Student: An isoleucine on one of the target's loops has several binder side chains gathered around it. The protein is a bacterial hypoxanthine phosphoribosyltransferase, and the binder is an 82-residue minibinder.

Target: MTDMASSAPPPAGEVLIPKAAIRARIGELGEKITADLSDADGAPLLIGVLKGSTIFMADLARSIPLHLEFDFMSISTYAQTGPQSGVVRILKDLDLDIAGRDVLMVEDIVDTGLTLTYLLRSLGSRRPRSIRTVTLLDKSARRIVPVPVEYVGFEIPDVFVVGYGLDFQGRYRNVGDILAINDVPRLASDPALLVPDLFGLSRNP

Starting binder: MAYDDYSKKELIEHMLRLVRIILRNMKEYGYLDPDAEEVIHEFAAFFGLDAEEMFDAAENNDPDDIQQAMLEIVIRHFKKNR

The predicted pose of the binder on its target:
């Protein structure tokens, strides 16, 4: 029930993690990953899971002063395959052979652990020398299946988030902050709800 | 298949976590929203359960009955796959 004494509804979203905090944390993650991978045999391979990890991976890679190689994967989601699929499958697989490589999986968020578990099993069968995971966000309250994550940017509560690569229906990925959405049903009924406030011409210097 | 590497006890434990997510979502919104629907589909796909059956268990039962409905699906799954 909204506040009927006020002429304005409450905000649908608010900054959970500001861009300055994200930048600082990525620097810290980069230092730790650099130290851990400095003895790698050959160039470590970063694997981004499309599309949500793209911004994080770009910023993280630039904080790691090692020679890195990049590759990307995409897997099916419910919206792409529909309920009749019943099977998780790879839509875009890697271009590179990972046998014998030191691999770093790059995720925007880990919540249920189901997708990451699937990916780790699939990639593990290709016999990399090592495989580790970095995630910007860990929503451990949503965990269904335990999964190892060696590097975590931020632990977050069980709230819906957009920004910094994370989307709602393809929107808001390029917001610089991570926003917690306070009213998911309202956003679901009006997916572009936040666009005027976040991307108005006079508001983005 | 990745879902073949679990026991009945493990799947029930994971199912209980799914139910907890669903019940929290329904308490907050009063219905099963698209975010919770996606989690149900992800769970069903990962473990090889019937996604439509899992949806029906969440959508067509009072909150107090959802856990039992999903438990019946899980139990049938193990009967068929033994």

What surrounds that isoleucine?

Tutor: The target's Ile144 meets the binder's His14, Arg17, Leu18 and Ile21 from helix 1, and Phe43 from helix 2. All structures and binding effects here are computed, with no experimental test. Each round alters the best binder so far, the parent, and is compared with it.

Student: Binder Leu18 rests against target Ile144. Does leucine 18 to methionine do anything to modelled binding?

Tutor: Not really, it's predicted to be neutral, so the parent stays. Met18 keeps the contact, suggesting that either nonpolar chain serves.

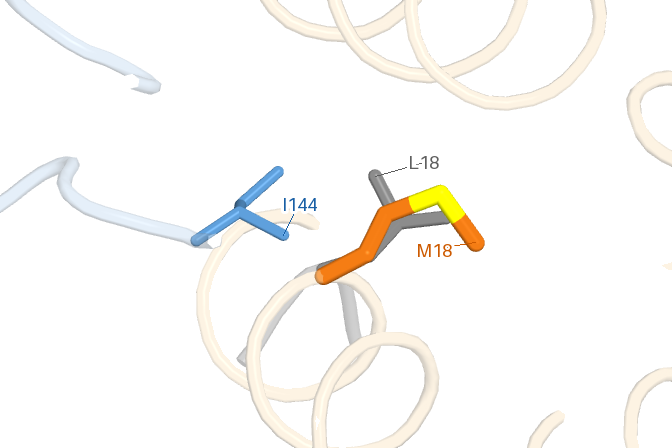
Leucine 18 to methionine beside Ile144, with the old side chain gray, the new one orange and target residues blue. Only one of the repeated predictions is pictured each time, with dashes for its possible hydrogen bonds; the text goes by what most predictions agree on, which may be fewer bonds.

Student: Binder Arg24 forms a salt bridge with target Asp158. Is the arginine 24 to tyrosine variant predicted to bind better or worse?

Tutor: Neither; the prediction is about the same, and Arg24 stays. Tyr24 still lies against Asp158 but cannot pair charges with it, so that bridge seems dispensable.

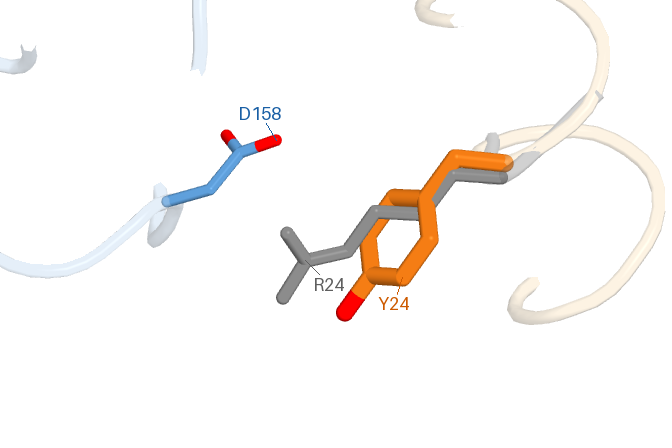
Arginine 24 to tyrosine beside target Asp158.

Student: Binder Phe55, in helix 3, has no steady target contact. Does computed binding rise after phenylalanine 55 to tryptophan?

Tutor: No, it stays flat in the model. Trp55 also makes no lasting contact, and a new hydrogen bond from binder Glu37 to target Tyr78 brings no evident benefit. The parent is unchanged.

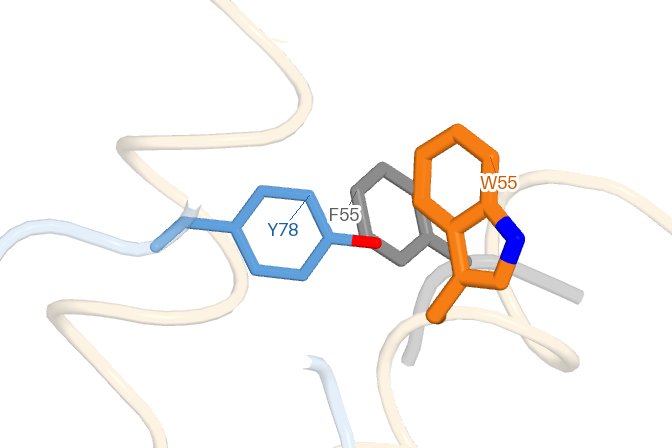
Phenylalanine 55 to tryptophan, with target Tyr78.

Student: Binder Phe46, in helix 2, sits against target Leu114, Thr117 and Tyr118. Could phenylalanine 46 to leucine boost modelled binding?

Tutor: Yes, a boost is predicted, and this becomes the parent. Leu46 touches the same residues, while binder Asp5 gains a salt bridge to target Arg121 and binder Ala45 reaches target Val88. An aliphatic chain may fit this helical face more easily than a rigid ring.

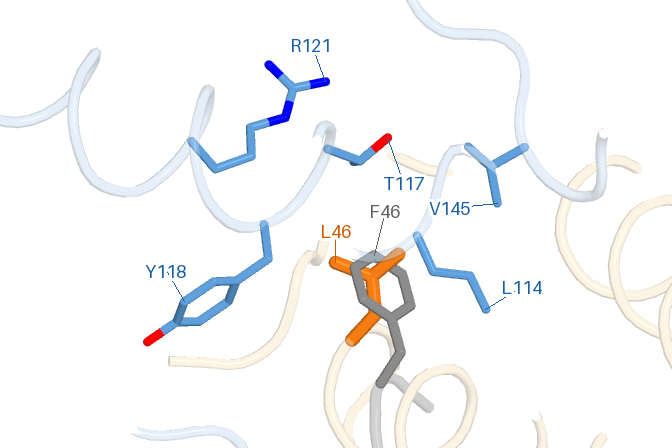
Phenylalanine 46 to leucine among target Leu114, Thr117 and Tyr118.

Student: What's the likely effect of combining aspartate 4 to leucine, valine 39 to asparagine, histidine 41 to glutamate and lysine 80 to arginine? Binder Val39 touches target Thr112, and His41 meets target Tyr78, Gly86 and the Ser85 backbone. Asp4 and Lys80 have no steady partners.

Tutor: A large predicted gain, with a shifted pose; all four enter the parent. Leu4 now lies on target Thr117 and Tyr118. Asn39 keeps Thr112 and hydrogen-bonds to target Asp111 and Arg142, as an amide can both donate and accept. Glu41 only grazes target Thr77, and Arg80 stays clear. The added packing and hydrogen bonds plausibly help, but this round cannot apportion credit.

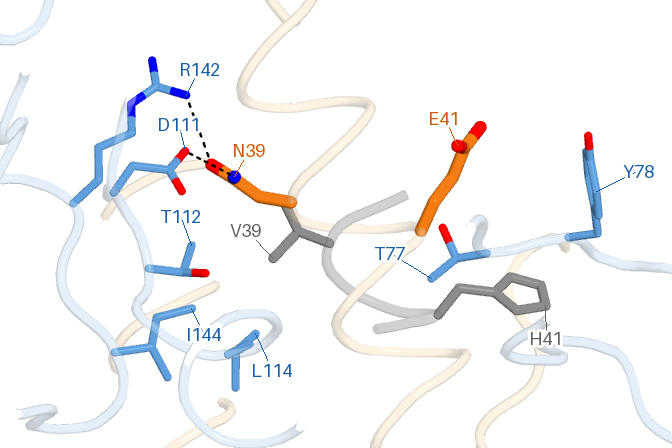
Valine 39 to asparagine and histidine 41 to glutamate, with target Thr77, Tyr78, Asp111, Thr112 and Arg142.

Student: Binder Tyr31, in a loop, covers target Val184 and Pro185. Is tyrosine 31 to glutamine expected to gain or lose affinity?

Tutor: It loses a great deal of predicted affinity and is dropped. Gln31 finds no steady partner, the pose shifts, and binder Leu4 leaves its patch too. A polar amide probably suits these nonpolar target residues poorly.

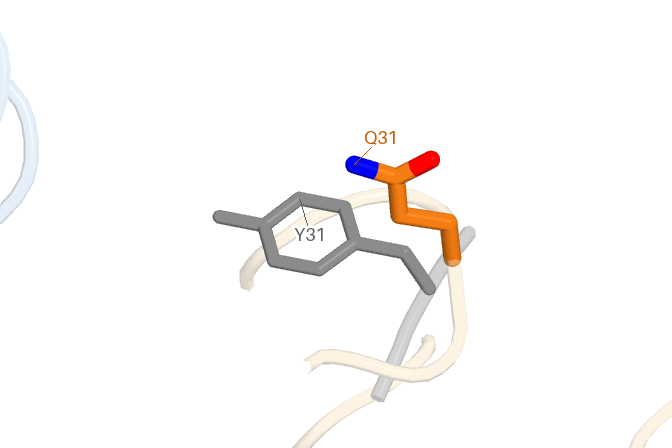
Tyrosine 31 to glutamine, with the old binder laid onto the new pose.

Student: Binder Leu4 leans on target Thr117 and Tyr118 from its loop. Does leucine 4 to threonine do anything?

Tutor: Yes, it greatly weakens predicted binding, so Leu4 stays. Thr4 holds no steady contact, perhaps being too short and polar to cover that surface.

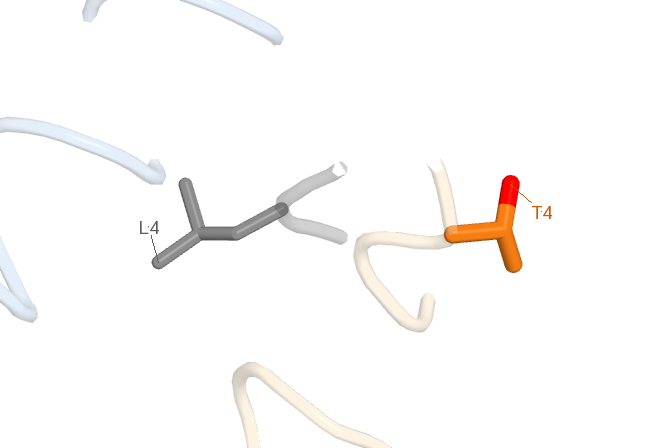
Leucine 4 to threonine, with the old binder laid onto the new pose.

Student: Starting from that same leucine, is the leucine 4 to glutamate variant expected to bind better or worse?

Tutor: Far worse than the parent, by prediction, and it is discarded. Glu4 makes no lasting contact, the pose moves, and binder Tyr3 loses target Val88 and Tyr118. Glutamate has the length, so with the threonine result this points to a need for nonpolar bulk.

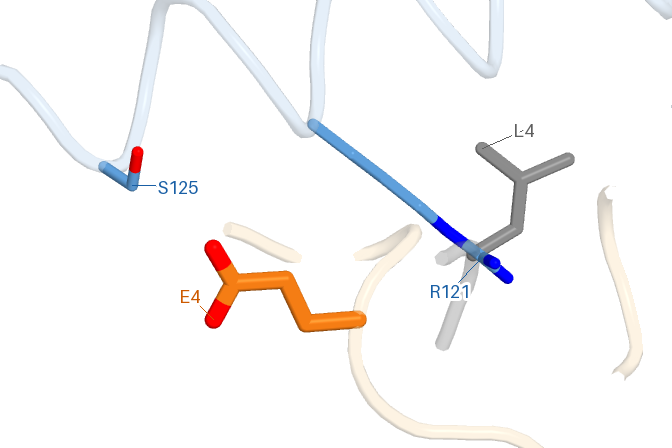
Leucine 4 to glutamate, with target Arg121 and Ser125.

Student: Does predicted binding rise with isoleucine 21 to methionine, alanine 36 to glutamate, glutamate 42 to aspartate and glutamate 52 to asparagine together? Binder Ile21 touches target Arg142 and Ile144, while Glu42 hydrogen-bonds to target Thr112 and Thr115. Ala36 just brushes target Arg142, and Glu52 target Ser85.

Tutor: No, it falls steeply in the model, and the parent stands. In a shifted pose, Glu36 gains a salt bridge to Arg142, but Met21 loses Ile144 and Asn52 has no steady partner. Asp42 touches target Leu114 without the threonine hydrogen bonds, possibly because it is shorter. No single substitution can be blamed.

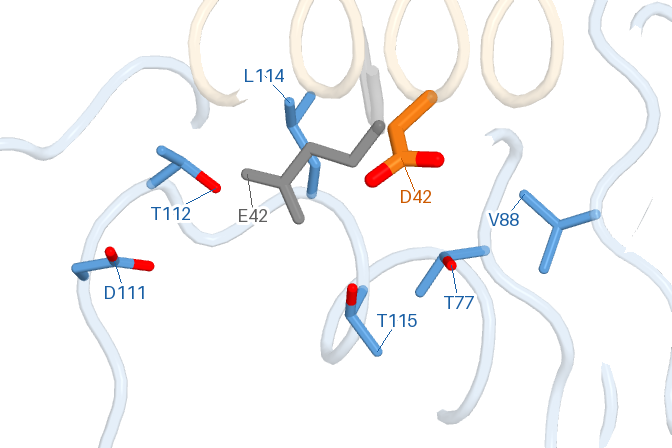
Glutamate 42 to aspartate near target Thr112, Leu114 and Thr115.

Student: Could leucine 4 to serine, proline 34 to aspartate, glutamate 41 to aspartate and leucine 49 to tryptophan jointly boost computed binding? Besides Leu4 on target Thr117 and Tyr118, binder Pro34 sits on target Phe160 and Phe168. Glu41 skims target Thr77, and Leu49 target Ser85 and Gly86.

Tutor: No, a large reduction is predicted, and none is kept. The model cannot place this binder reliably, so there are no contacts to interpret. A penalty from Ser4 would fit the other polar replacements there, and Asp34 may suit aromatic rings poorly, but neither is isolated.

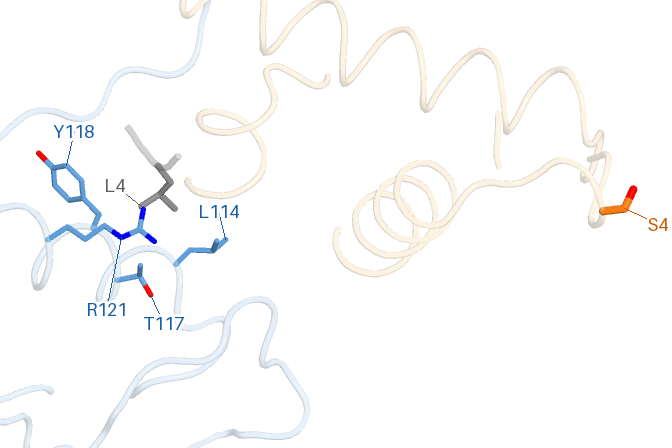
Leucine 4 to serine laid onto the earlier pose, with target Leu114, Thr117, Tyr118 and Arg121.

Student: Binder Leu46 now touches target Val88, Leu114 and Tyr118. What's the likely effect of leucine 46 to methionine?

Tutor: No real change is expected, so leucine remains. Met46 keeps those partners and adds target Thr115. Both chains are nonpolar and ringless, consistent with a preference for these over phenylalanine.

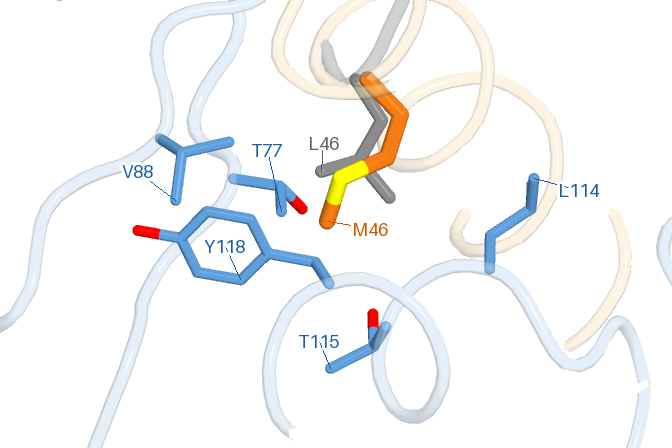
Leucine 46 to methionine among target Val88, Leu114, Thr115 and Tyr118.

Student: Binder Phe43 spans target Leu114 and Ile144. Does phenylalanine 43 to tyrosine gain or lose modelled affinity?

Tutor: It loses predicted affinity heavily, and Phe43 stays. Tyr43 keeps Leu114 but lets go of Ile144. The added hydroxyl probably lacks room or a hydrogen-bond partner in these greasy surroundings.

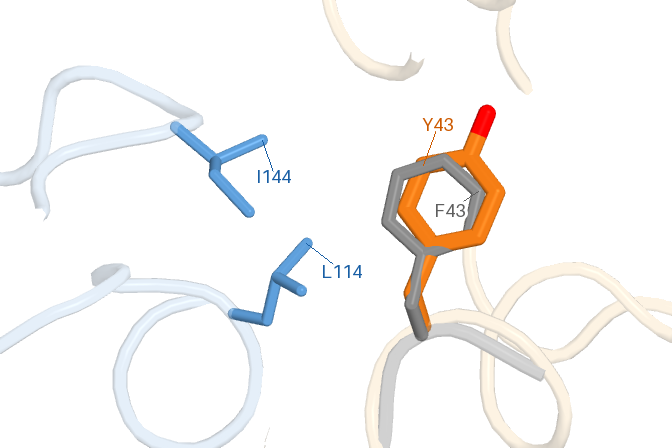
Phenylalanine 43 to tyrosine, with target Leu114 and Ile144.

Student: Back to binder Tyr31, on target Val184 and Pro185: does tyrosine 31 to methionine do anything?

Tutor: Yes, it strengthens predicted binding, giving a new parent. Met31 keeps both partners and reaches target Ala188, and binder Tyr29 settles onto Val184 and Pro185 too. Glutamine is similar in size, so the patch appears to want nonpolar surface, which a flexible chain may supply better than a ring.

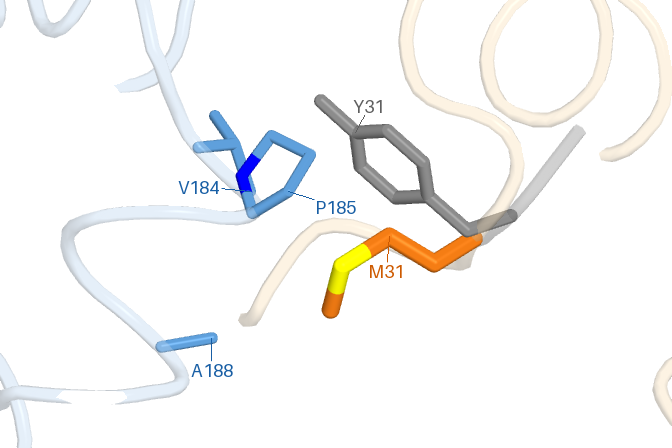
Tyrosine 31 to methionine against target Val184, Pro185 and Ala188.

Student: Is a variant with tyrosine 3 to methionine, tyrosine 29 to isoleucine, proline 34 to valine and alanine 45 to phenylalanine predicted to bind better or worse? Binder Tyr3 touches target Val88 and Tyr118, and Tyr29 target Val184 and Pro185. Pro34 meets target Phe160 and Phe168, and Ala45 target Thr77 and Gly86.

Tutor: Far worse in the prediction, so the parent holds. No trustworthy pose emerges. Phe45 might crowd the target loops where alanine fits, but any of these substitutions could be responsible.

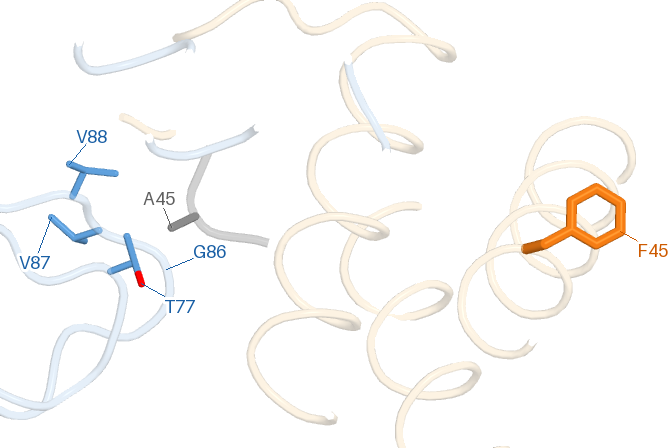
Alanine 45 to phenylalanine laid onto the earlier pose, with target Thr77, Gly86, Val87 and Val88.

Student: Binder Glu41 only grazes target Thr77. Is binding expected to rise after glutamate 41 to lysine?

Tutor: No, predicted binding stays flat, and Glu41 is retained. Lys41 grazes Thr77 just as lightly, so the sign of the charge seems unimportant at this edge.

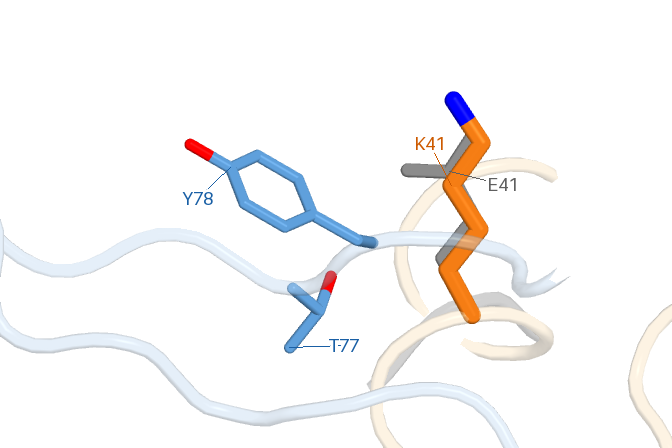
Glutamate 41 to lysine near target Thr77 and Tyr78.

Student: From that same light contact, could glutamate 41 to glutamine boost modelled binding?

Tutor: No, it is expected to reduce binding and is rejected. Gln41 rests on target Tyr78, while binder Met31 and Asp33 lose target Val184. Given that lysine is tolerated, these contacts don't readily explain the loss.

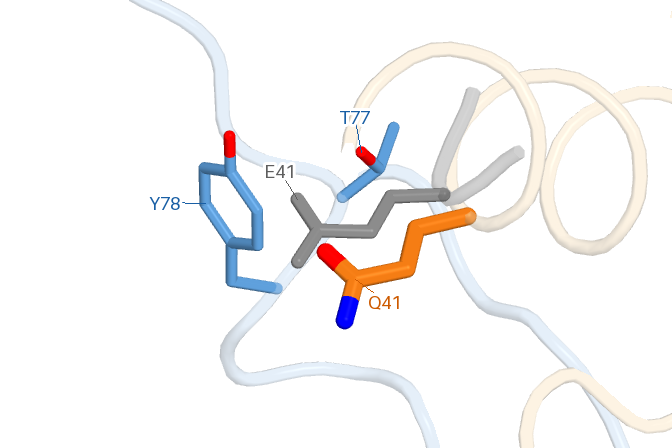
Glutamate 41 to glutamine near target Thr77 and Tyr78.

Student: Binder Glu38, in helix 2, has no steady partner. What's the likely effect of glutamate 38 to histidine?

Tutor: No real change in modelled binding, or in the parent. His38 only brushes target Thr77, probably too lightly to matter.

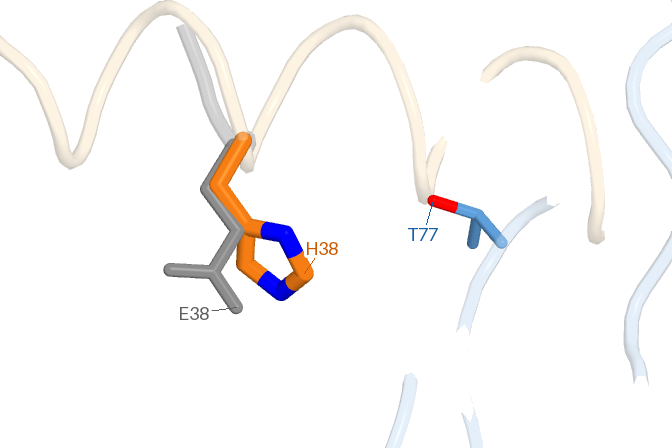
Glutamate 38 to histidine near target Thr77.

Student: Binder Phe78, in helix 4, also lacks a steady target contact. Does phenylalanine 78 to tyrosine gain or lose computed affinity?

Tutor: Neither; predicted affinity is conserved, and phenylalanine stays. The new tyrosine remains off the interface, and a hydrogen bond from binder Tyr6 to target Arg121 adds no evident advantage.

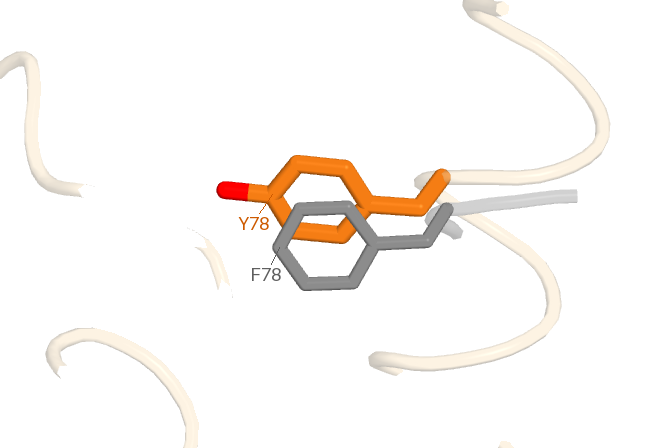
Phenylalanine 78 to tyrosine in the binder, with no target residue close enough to draw.

Student: Which design comes out best, and what does this target want?

Tutor: The parent that gains Met31, which also carries Leu4, Asn39, Glu41, Leu46 and Arg80. It is predicted to bind far better than the start, with a confidently modelled interface.

Final binder: MAYLDYSKKELIEHMLRLVRIILRNMKEYGMLDPDAEENIEEFAALFGLDAEEMFDAAENNDPDDIQQAMLEIVIRHFKRNR

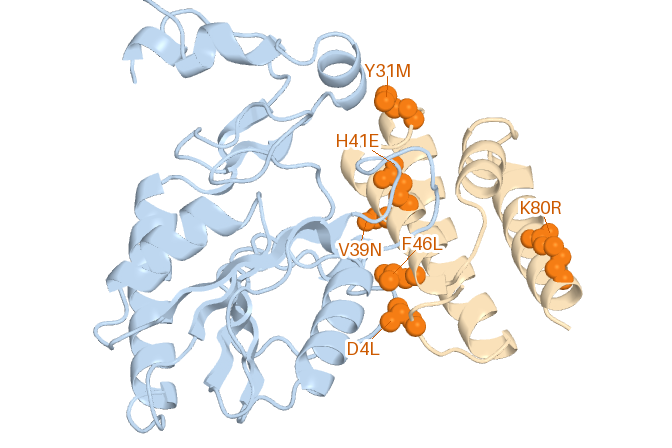
The final complex, with the target pale blue, the binder pale orange and side chains that differ from the start as orange spheres.

Tutor: The predictions favor well-fitted nonpolar side chains on several patches. On the face around target Tyr118, they favor leucine at binder position 4 and leucine or methionine at 46. Target Leu114 and Ile144 suit Phe43, with helix 1 also enclosing Ile144. Target Val184, Pro185 and Ala188 suit methionine at 31.

Between these patches, binder Asn39 hydrogen-bonds to target Asp111 and Arg142, and binder Glu42 to target Thr112 and Thr115. These look worth keeping, as do the contacts of binder Tyr3, Ile21, Tyr29, Pro34 and Ala45, though none is tested alone.

The predictions argue against polar replacements at binder positions 4 and 31, a hydroxyl on the ring at 43, and glutamine at 41. The substitutions tried at 18, 24, 38, 55 and 78 offer little either way.